# Designing a minibinder for a dinitrogenase cofactor biosynthesis domain

The target was a dinitrogenase iron-molybdenum cofactor biosynthesis domain-containing protein from Alphaproteobacteria: MSAIALPQADRKRWIAVLVARTRRKAVLSPFFSKSDGLLVIDPCSHAREFRQNPERTTEATRELILASGIGRLVCGFIAKPDRDTLSARGIDIRIGSCARSIDALIRDFENLPSA

The starting design was a 69-residue minibinder: QEYYYYSPEDLKSIVLILKEKGLSPKSIIKEFNKEVDKSDLPVPKEFPDQKSYKKYLKKEFKKKVKEYQ

Structure prediction before any mutation:
């Protein structure tokens, strides 16, 4: 049986940010592992989606990112195996500062250093 | 392309994030050191290798933990 699957919405321009939640707000997680969730943003429409990461493991984090279908990621420091795995799947990974707002990181994505 | 991962402002932010999650000062240091050791870091010119740079970061972070106890 052969069926052509409908293409999913192209999220390659979308930006995901690994998030640590504080009592008052979400900020960039300083570390790839143990993030509280993934904030997925369409920079054109400003649509936003938050996906919880309750396990806070490296494996769960990678799966969450890959399942989102995004092409651009902002994270804190990241181990080489994790960076290599995600880059091999075509994700443009940038390192952000957790002292900056998430909105500023998204606006400045193209100027962030590559992981 | 130059980028400083753990600027003094970043180190402060990390301390505050971990403190808000309820970690003791000792646990905050332990967690940071573990994550730094796993990371593949670009090494600034001032340091001969990753080992020396990571040692510097751990030392500076410990100072920040004490500062914001």
């Amino acid at each position: 049986m052969s069926a052509i699957a409908l293409p999913q919405a192209d999220r390659k321009r979308w930006i995901a940010v690994l998030v640590a939640r504080t009592r008052r707000k979400a900020v960039l997680s300083p570390f790839f592992s143990k993030s509280d969730g993934l904030l997925v943003i369409d920079p054109c429409s400003h649509a936003r989606e938050f996906r919880q990461n309750p396990e806070r493991t490296t494996e769960a984090t990678r799966e969450l990112i890959l399942a989102s279908g995004i092409g651009r990621l902002v994270c804190g420091f990241i181990a080489k195996p994790d960076r290599d795995t995600l880059s091999a799947r075509g994700i443009d990974i940038r390192i952000g500062s957790c002292a900056r707002s998430i909105d500023a990181l998204i606006r400045d994505f193209e100027n962030l250093p590559s992981a | 392309q130059e980028y400083y991962y753990y600027s003094p402002e970043d180190l402060k932010s990390i301390v505050l994030i971990l403190k808000e999650k309820g970690l003791s000062p000792k646990s905050i240091i332990k967690e940071f050191n573990k994550e730094v050791d796993k990371s593949d870091l670009p090494v600034p010119k001032e340091f001969p290798d990753q080992k020396s740079y990571k040692k510097y970061l751990k030392k500076e972070f410990k100072k920040k933990v004490k500062e914001y106890q």

The target's site was built mostly from loops. It offered a hydrophobic patch at Pro30, Phe31 and Phe77, a stretch from Ile95 to Ala99, and charged residues including Arg23, Lys34, Asp36 and Arg83. Nothing here was measured: every structure and every effect on binding is a prediction. Each round made substitutions in the template, meaning the best design up to that point.

## The loops flanking the binder's first two helices

Round 1 introduced Lys38Glu + Asp40Val, and the predicted effect on binding was favorable. Binder Asp40, in the loop after helix 2, had formed a salt bridge with target Arg83. Valine instead lay against target Lys80 and Arg83, whose long side chains offer nonpolar surface, and its backbone hydrogen-bonded to that of target Ile78. Binder position 38 only grazed the target before and after, though glutamate may better suit target Lys80. The pair entered the template, with neither substitution tested alone.

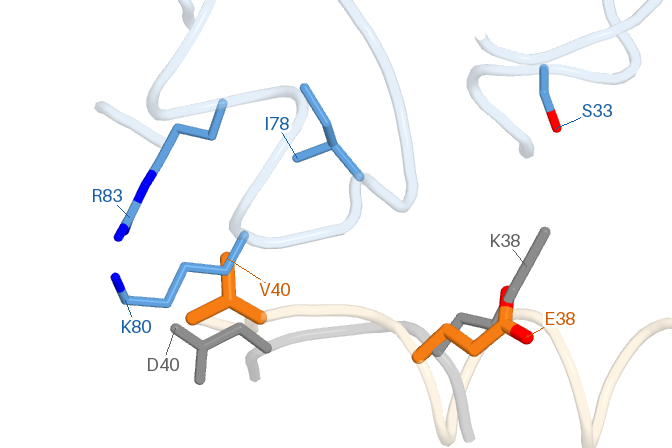
Lys38Glu + Asp40Val near target Ile78, Lys80 and Arg83, with old side chains in gray, new ones in orange and target residues in blue. Dashes in these pictures mark polar contacts in a single prediction; the text goes by what most predictions agree on, which may be fewer bonds.

Round 2 tried Tyr5Gln, which was predicted to make a better binder than the template. The tyrosine, in the binder's N-terminal loop, had found no lasting contact. Glutamine rested against target Ile95 and hydrogen-bonded to the backbone of target Gly96, so its slim, polar side chain probably fitted this edge better. It was carried forward.

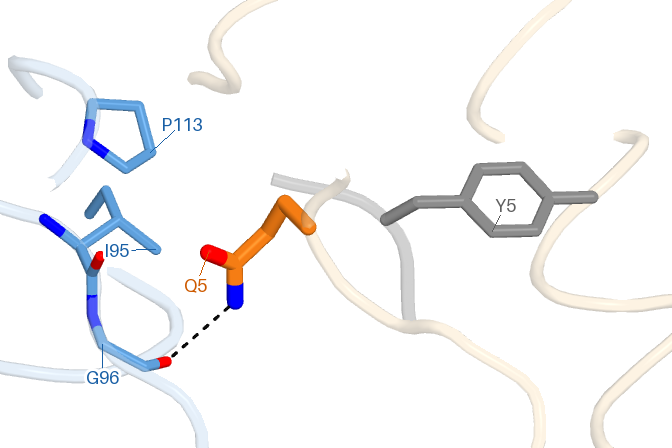
Tyr5Gln beside target Ile95, Gly96 and Pro113.

## Around target Arg23 and Phe77

For Glu20Asp + Ser39Ala in round 3, modelled binding was essentially unchanged. In binder helix 1, Asp20 kept the glutamate's contacts with target Thr22 and Arg23 and added a salt bridge to that arginine. Binder Ala39 met target Phe77 as serine had. The template stayed as it was.

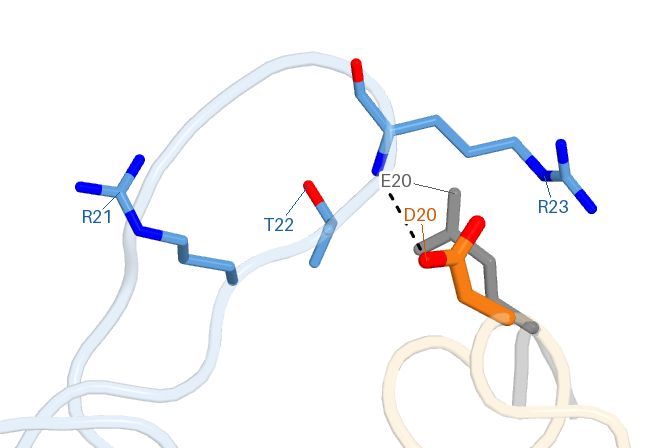
Glu20Asp beside target Arg21, Thr22 and Arg23.

Round 4 took Glu20Asp alone, and its predicted effect was neutral. The shorter acid again paired with target Arg23, but lost the hydrogen bond to that residue's backbone. Either acid seemed to suit this spot, and glutamate remained.

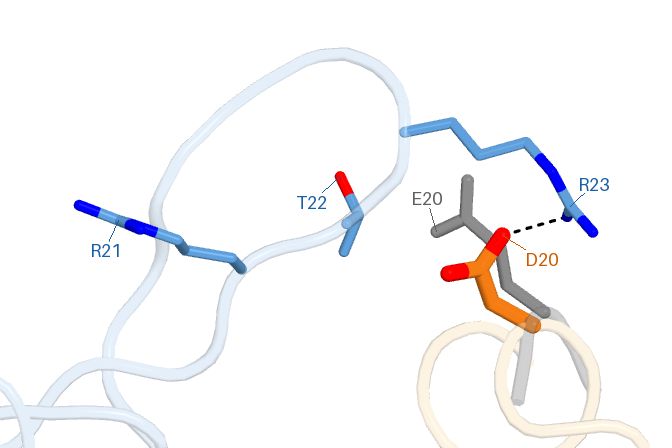
Glu20Asp with target Arg21, Thr22 and Arg23.

Ser39Ala alone, in round 5, was expected to leave binding about level with the template. Both small side chains touched target Phe77, suggesting that the hydroxyl added little. Serine was retained.

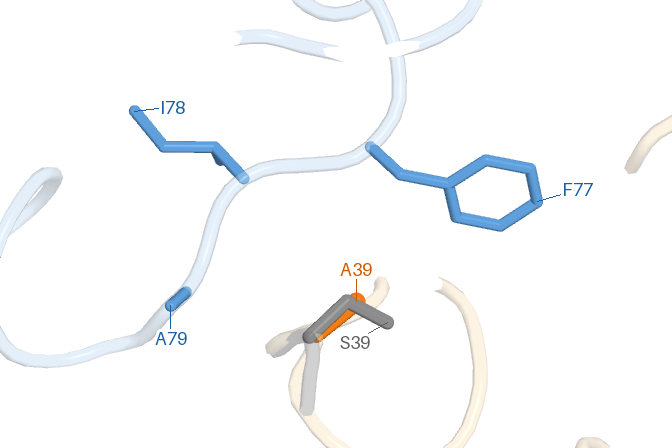
Ser39Ala near target Phe77, Ile78 and Ala79.

## The aromatic patch and the loop at target Ser97

With Phe32Gln in round 6, predicted binding weakened sharply. Binder Phe32, in helix 2, had contacted both target Phe31 and Phe77, whereas the glutamine variant could not be placed reliably on the target. A polar amide was probably a poor partner for those rings, and the substitution was dropped.

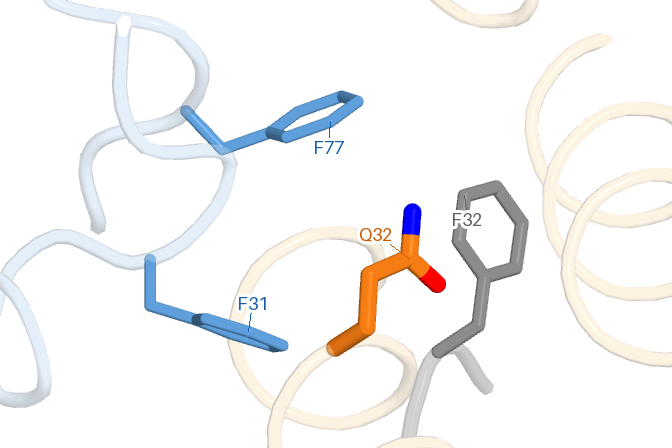
Phe32Gln with target Phe31 and Phe77.

Round 7 tested Asp10Ile, and the computed effect was strongly detrimental. Binder Asp10, in helix 1, had nestled against target Ser97 and hydrogen-bonded to it. With isoleucine, no dependable binding arrangement emerged. A branched, nonpolar side chain may fit badly against this loop's polar groups, and it was not kept.

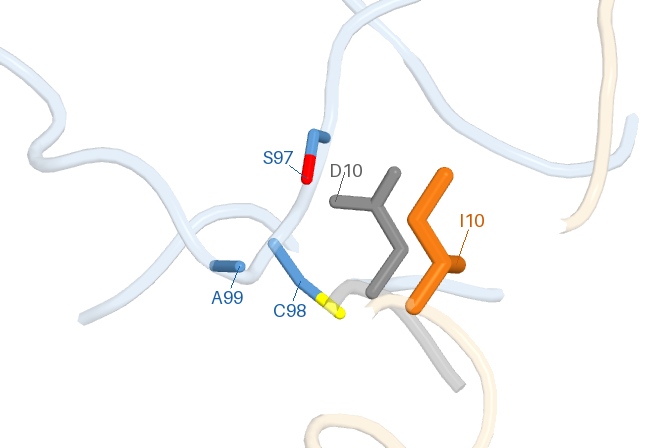
Asp10Ile beside target Ser97, Cys98 and Ala99.

Round 8 combined Glu9Asp + Ser13Glu + Lys21Met + Leu41Trp, predicted to give a poorer binder. In binder helix 1, Met21 gave up the lysine's salt bridge to target Asp36, while Glu13 gained one to target Lys25 but lost serine's contact with target Ala99. Binder positions 9 and 41 kept their partners. Binder Phe32 also lost touch with target Phe31. No single cause could be assigned, and the set was discarded.

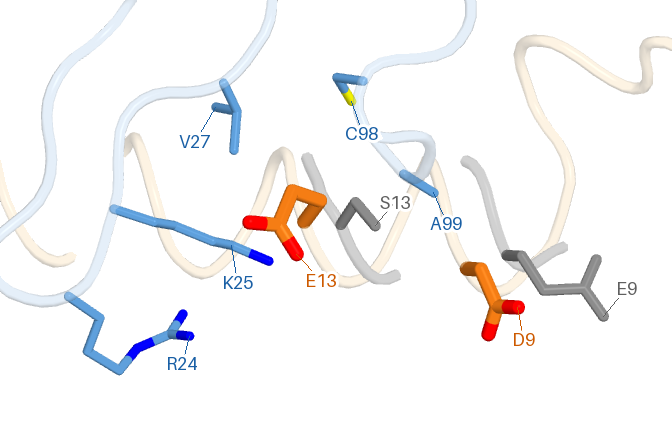
Glu9Asp + Ser13Glu near target Lys25, Cys98 and Ala99.

For Asp10Gln + Ser39Ala in round 9, the binding prediction hardly moved. Binder Gln10 stayed against target Ser97 without the hydrogen bond, and binder Ala39 still met target Phe77. Position 10 apparently tolerated an uncharged polar residue. The template was unchanged.

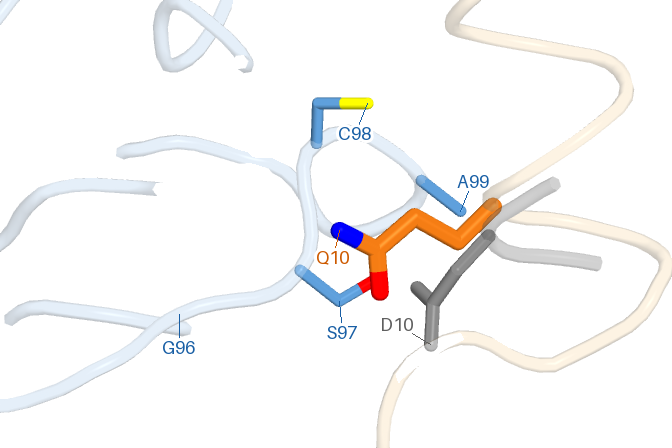
Asp10Gln beside target Gly96, Ser97, Cys98 and Ala99.

## Helix 2 and the binder's N-terminal loop

Round 10 made Glu35Thr + Ser39Leu, with a strongly unfavorable predicted effect. Binder Glu35 had leaned on target Phe31 and binder Ser39 on target Phe77, but the variant's position on the target was uncertain. Threonine may have been too short or leucine too bulky, and the pair was set aside.

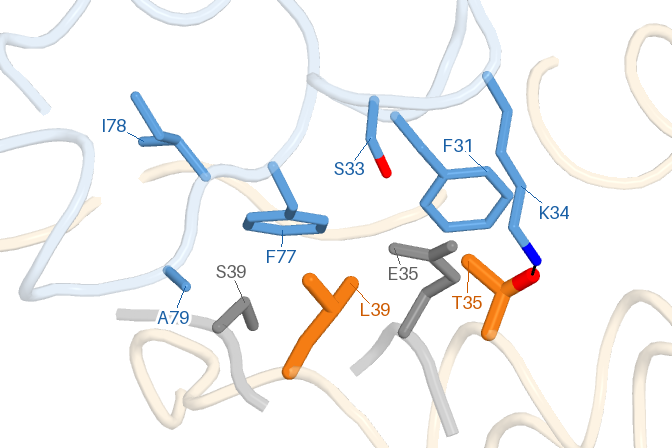
Glu35Thr + Ser39Leu near target Phe31, Lys34 and Phe77.

Glu2Gln + Glu35Asp, in round 11, was expected to bind less well than the template. Binder position 2 lost a faint contact with target Asn111. Binder Asp35 still reached target Phe31 and added a salt bridge to target Lys34, but binder Phe32 came away from target Phe31. That loss may have outweighed the new charge pair, and neither substitution was kept.

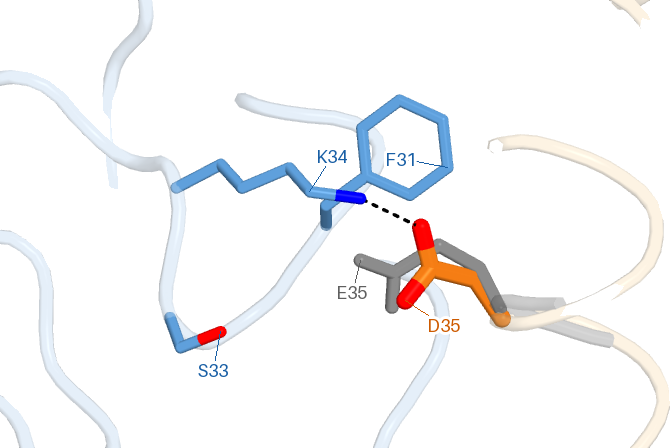
Glu35Asp with target Phe31, Ser33 and Lys34.

With Gln5Arg + Tyr6Leu in round 12, modelled binding weakened. Binder Arg5 lost glutamine's hold on target Ile95 and Gly96, and binder Leu6 kept tyrosine's contact with target Phe77 but not with Ile95. Binder Phe32 again left target Phe31. Undoing the contacts from round 2 plausibly contributed, and the template stood.

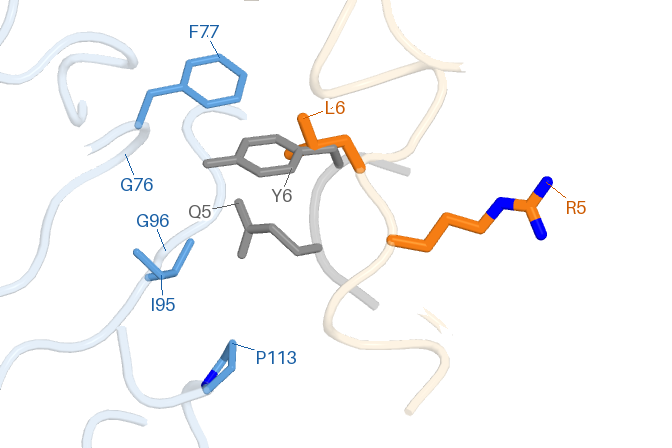
Gln5Arg + Tyr6Leu near target Phe77, Ile95 and Gly96.

Round 13 brought Glu2Gly + Tyr3Phe + Glu20Leu + Glu35Phe, and the computed effect was severely detrimental. Binder Gly2 made no lasting contact. Without its hydroxyl, binder Phe3 lost the hydrogen bond to the backbone of target Ser97 and shifted from target Arg100 and Leu112 to Pro113. Binder Leu20 let go of target Arg23, while binder Phe35 lay against target Phe31 and Lys34. The lost polar contacts may explain the decline, and the set was dropped.

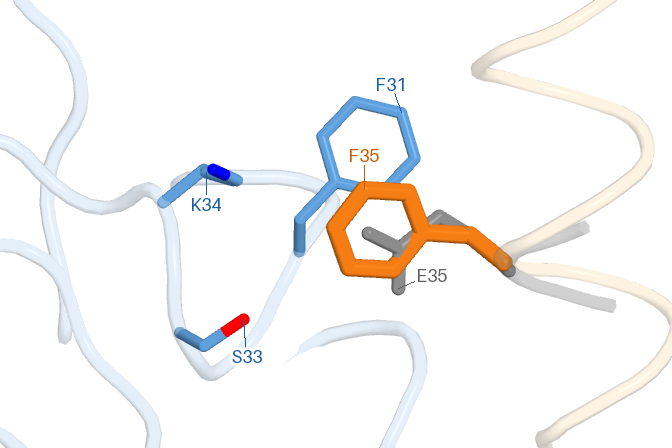
Glu35Phe beside target Phe31, Ser33 and Lys34.

## Across the site, from target Arg83 to Lys34

Asp10Met + Val40Ser, in round 14, was predicted to leave a poorer binder. Binder Met10 lost the hydrogen bond to target Ser97 and only skimmed that loop. Binder Ser40 lost valine's backbone bond to target Ile78 and its close fit against target Lys80 and Arg83. Either loosening could have been responsible, and neither substitution was retained.

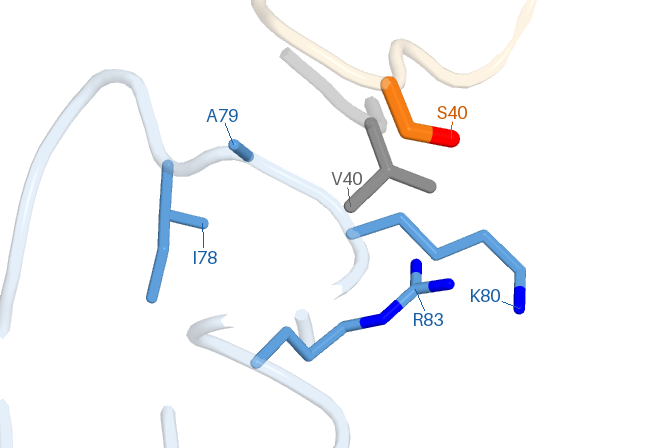
Val40Ser near target Ile78, Ala79, Lys80 and Arg83.

For Phe32Leu + Glu38Thr in round 15, predicted binding was about the same. Binder Leu32 kept target Phe31 but lost target Phe77, which binder Glu35 and Phe61 now reached. Binder position 38 remained peripheral. Set beside round 6, this suggested that position 32 needed hydrophobic character more than a ring. The template was left alone.

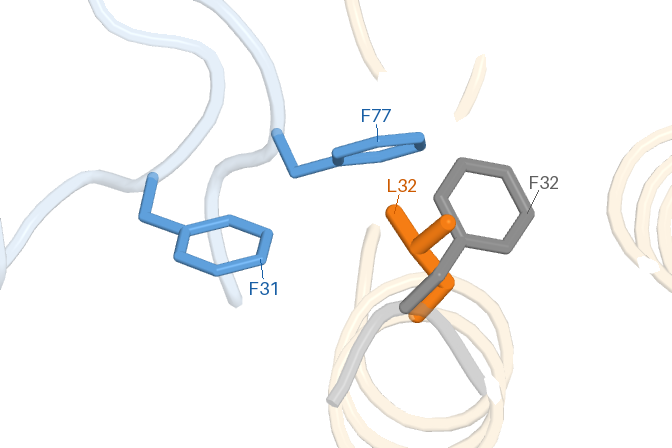
Phe32Leu with target Phe31 and Phe77.

Round 16 joined Tyr6Ser + Asp10Gln + Ser13Ala + Glu20Asp, and the predicted effect was favorable. Binder Gln10 now hydrogen-bonded to both target Ser97 and the backbone of target Cys98. Binder Ala13 kept serine's contacts with target Cys98 and Ala99, and binder Asp20 added its salt bridge to target Arg23. Binder Ser6 gave up tyrosine's contacts, but binder Gln5 and Leu57 reached target Phe77. Gln10 and Asp20 had appeared in neutral rounds, so the gain may have depended on the smaller side chains at 6 and 13, or on the combination. All four were carried forward.

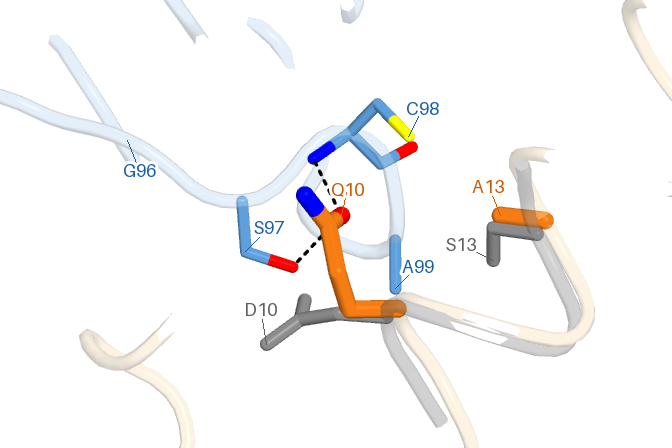
Asp10Gln + Ser13Ala beside target Gly96, Ser97, Cys98 and Ala99.

Glu31Leu + Leu41Pro, in round 17, was expected to bind better than the template. Binder Leu31, in helix 2, traded a salt bridge with target Lys34 for glancing contact with that lysine and target Phe31. Binder Pro41 met target Phe77 as leucine had. These contacts did not explain the gain, though proline may have stiffened the loop carrying binder Val40. Both substitutions were kept.

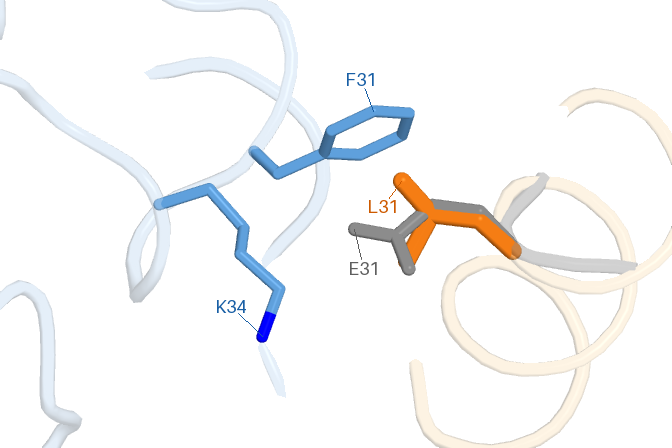
Glu31Leu near target Phe31 and Lys34.

## The whole interface

Round 17 gave the best design overall, with a confidently modelled interface and far better predicted binding than the start: QEYYQSSPEQLKAIVLILKDKGLSPKSIIKLFNKEVDESVPPVPKEFPDQKSYKKYLKKEFKKKVKEYQ

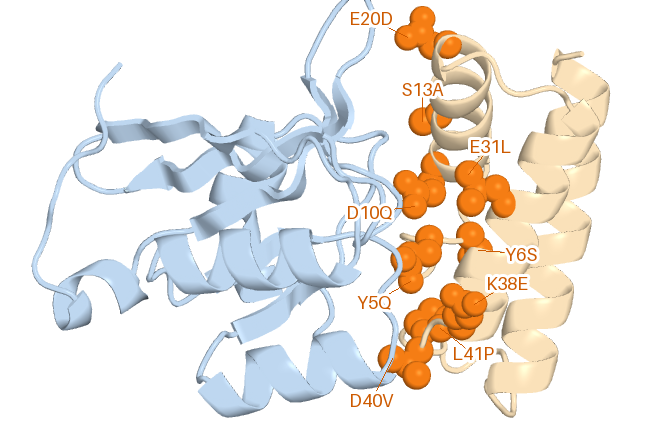
The final complex, with the target in pale blue, the binder in pale orange and side chains that differ from the start as orange spheres.

The predictions favor hydrophobic cover for target Pro30, Phe31 and Phe77. Binder Ile14, Ile17, Leu18, Phe32, Val36, Pro41 and Leu57 supplied it, with phenylalanine or possibly leucine at 32. Next door, they favor a small residue at binder position 39 and Val40 by target Ile78, Lys80 and Arg83. Glutamate looks safest at binder position 35, although its replacements were never tested alone.

Along target Ile95 to Ala99, the predictions favor glutamine at binder position 5, a polar residue such as glutamine or aspartate at 10, and a small one at 13. The preferred designs also kept an acid at binder position 20 by target Arg23, and binder Lys21 opposite target Asp36.

They argue most clearly against glutamine at binder position 32 and isoleucine at 10. They also give little reason to chase salt bridges for their own sake: adding one to target Arg23 was neutral, and two rounds improved predicted binding while giving one up.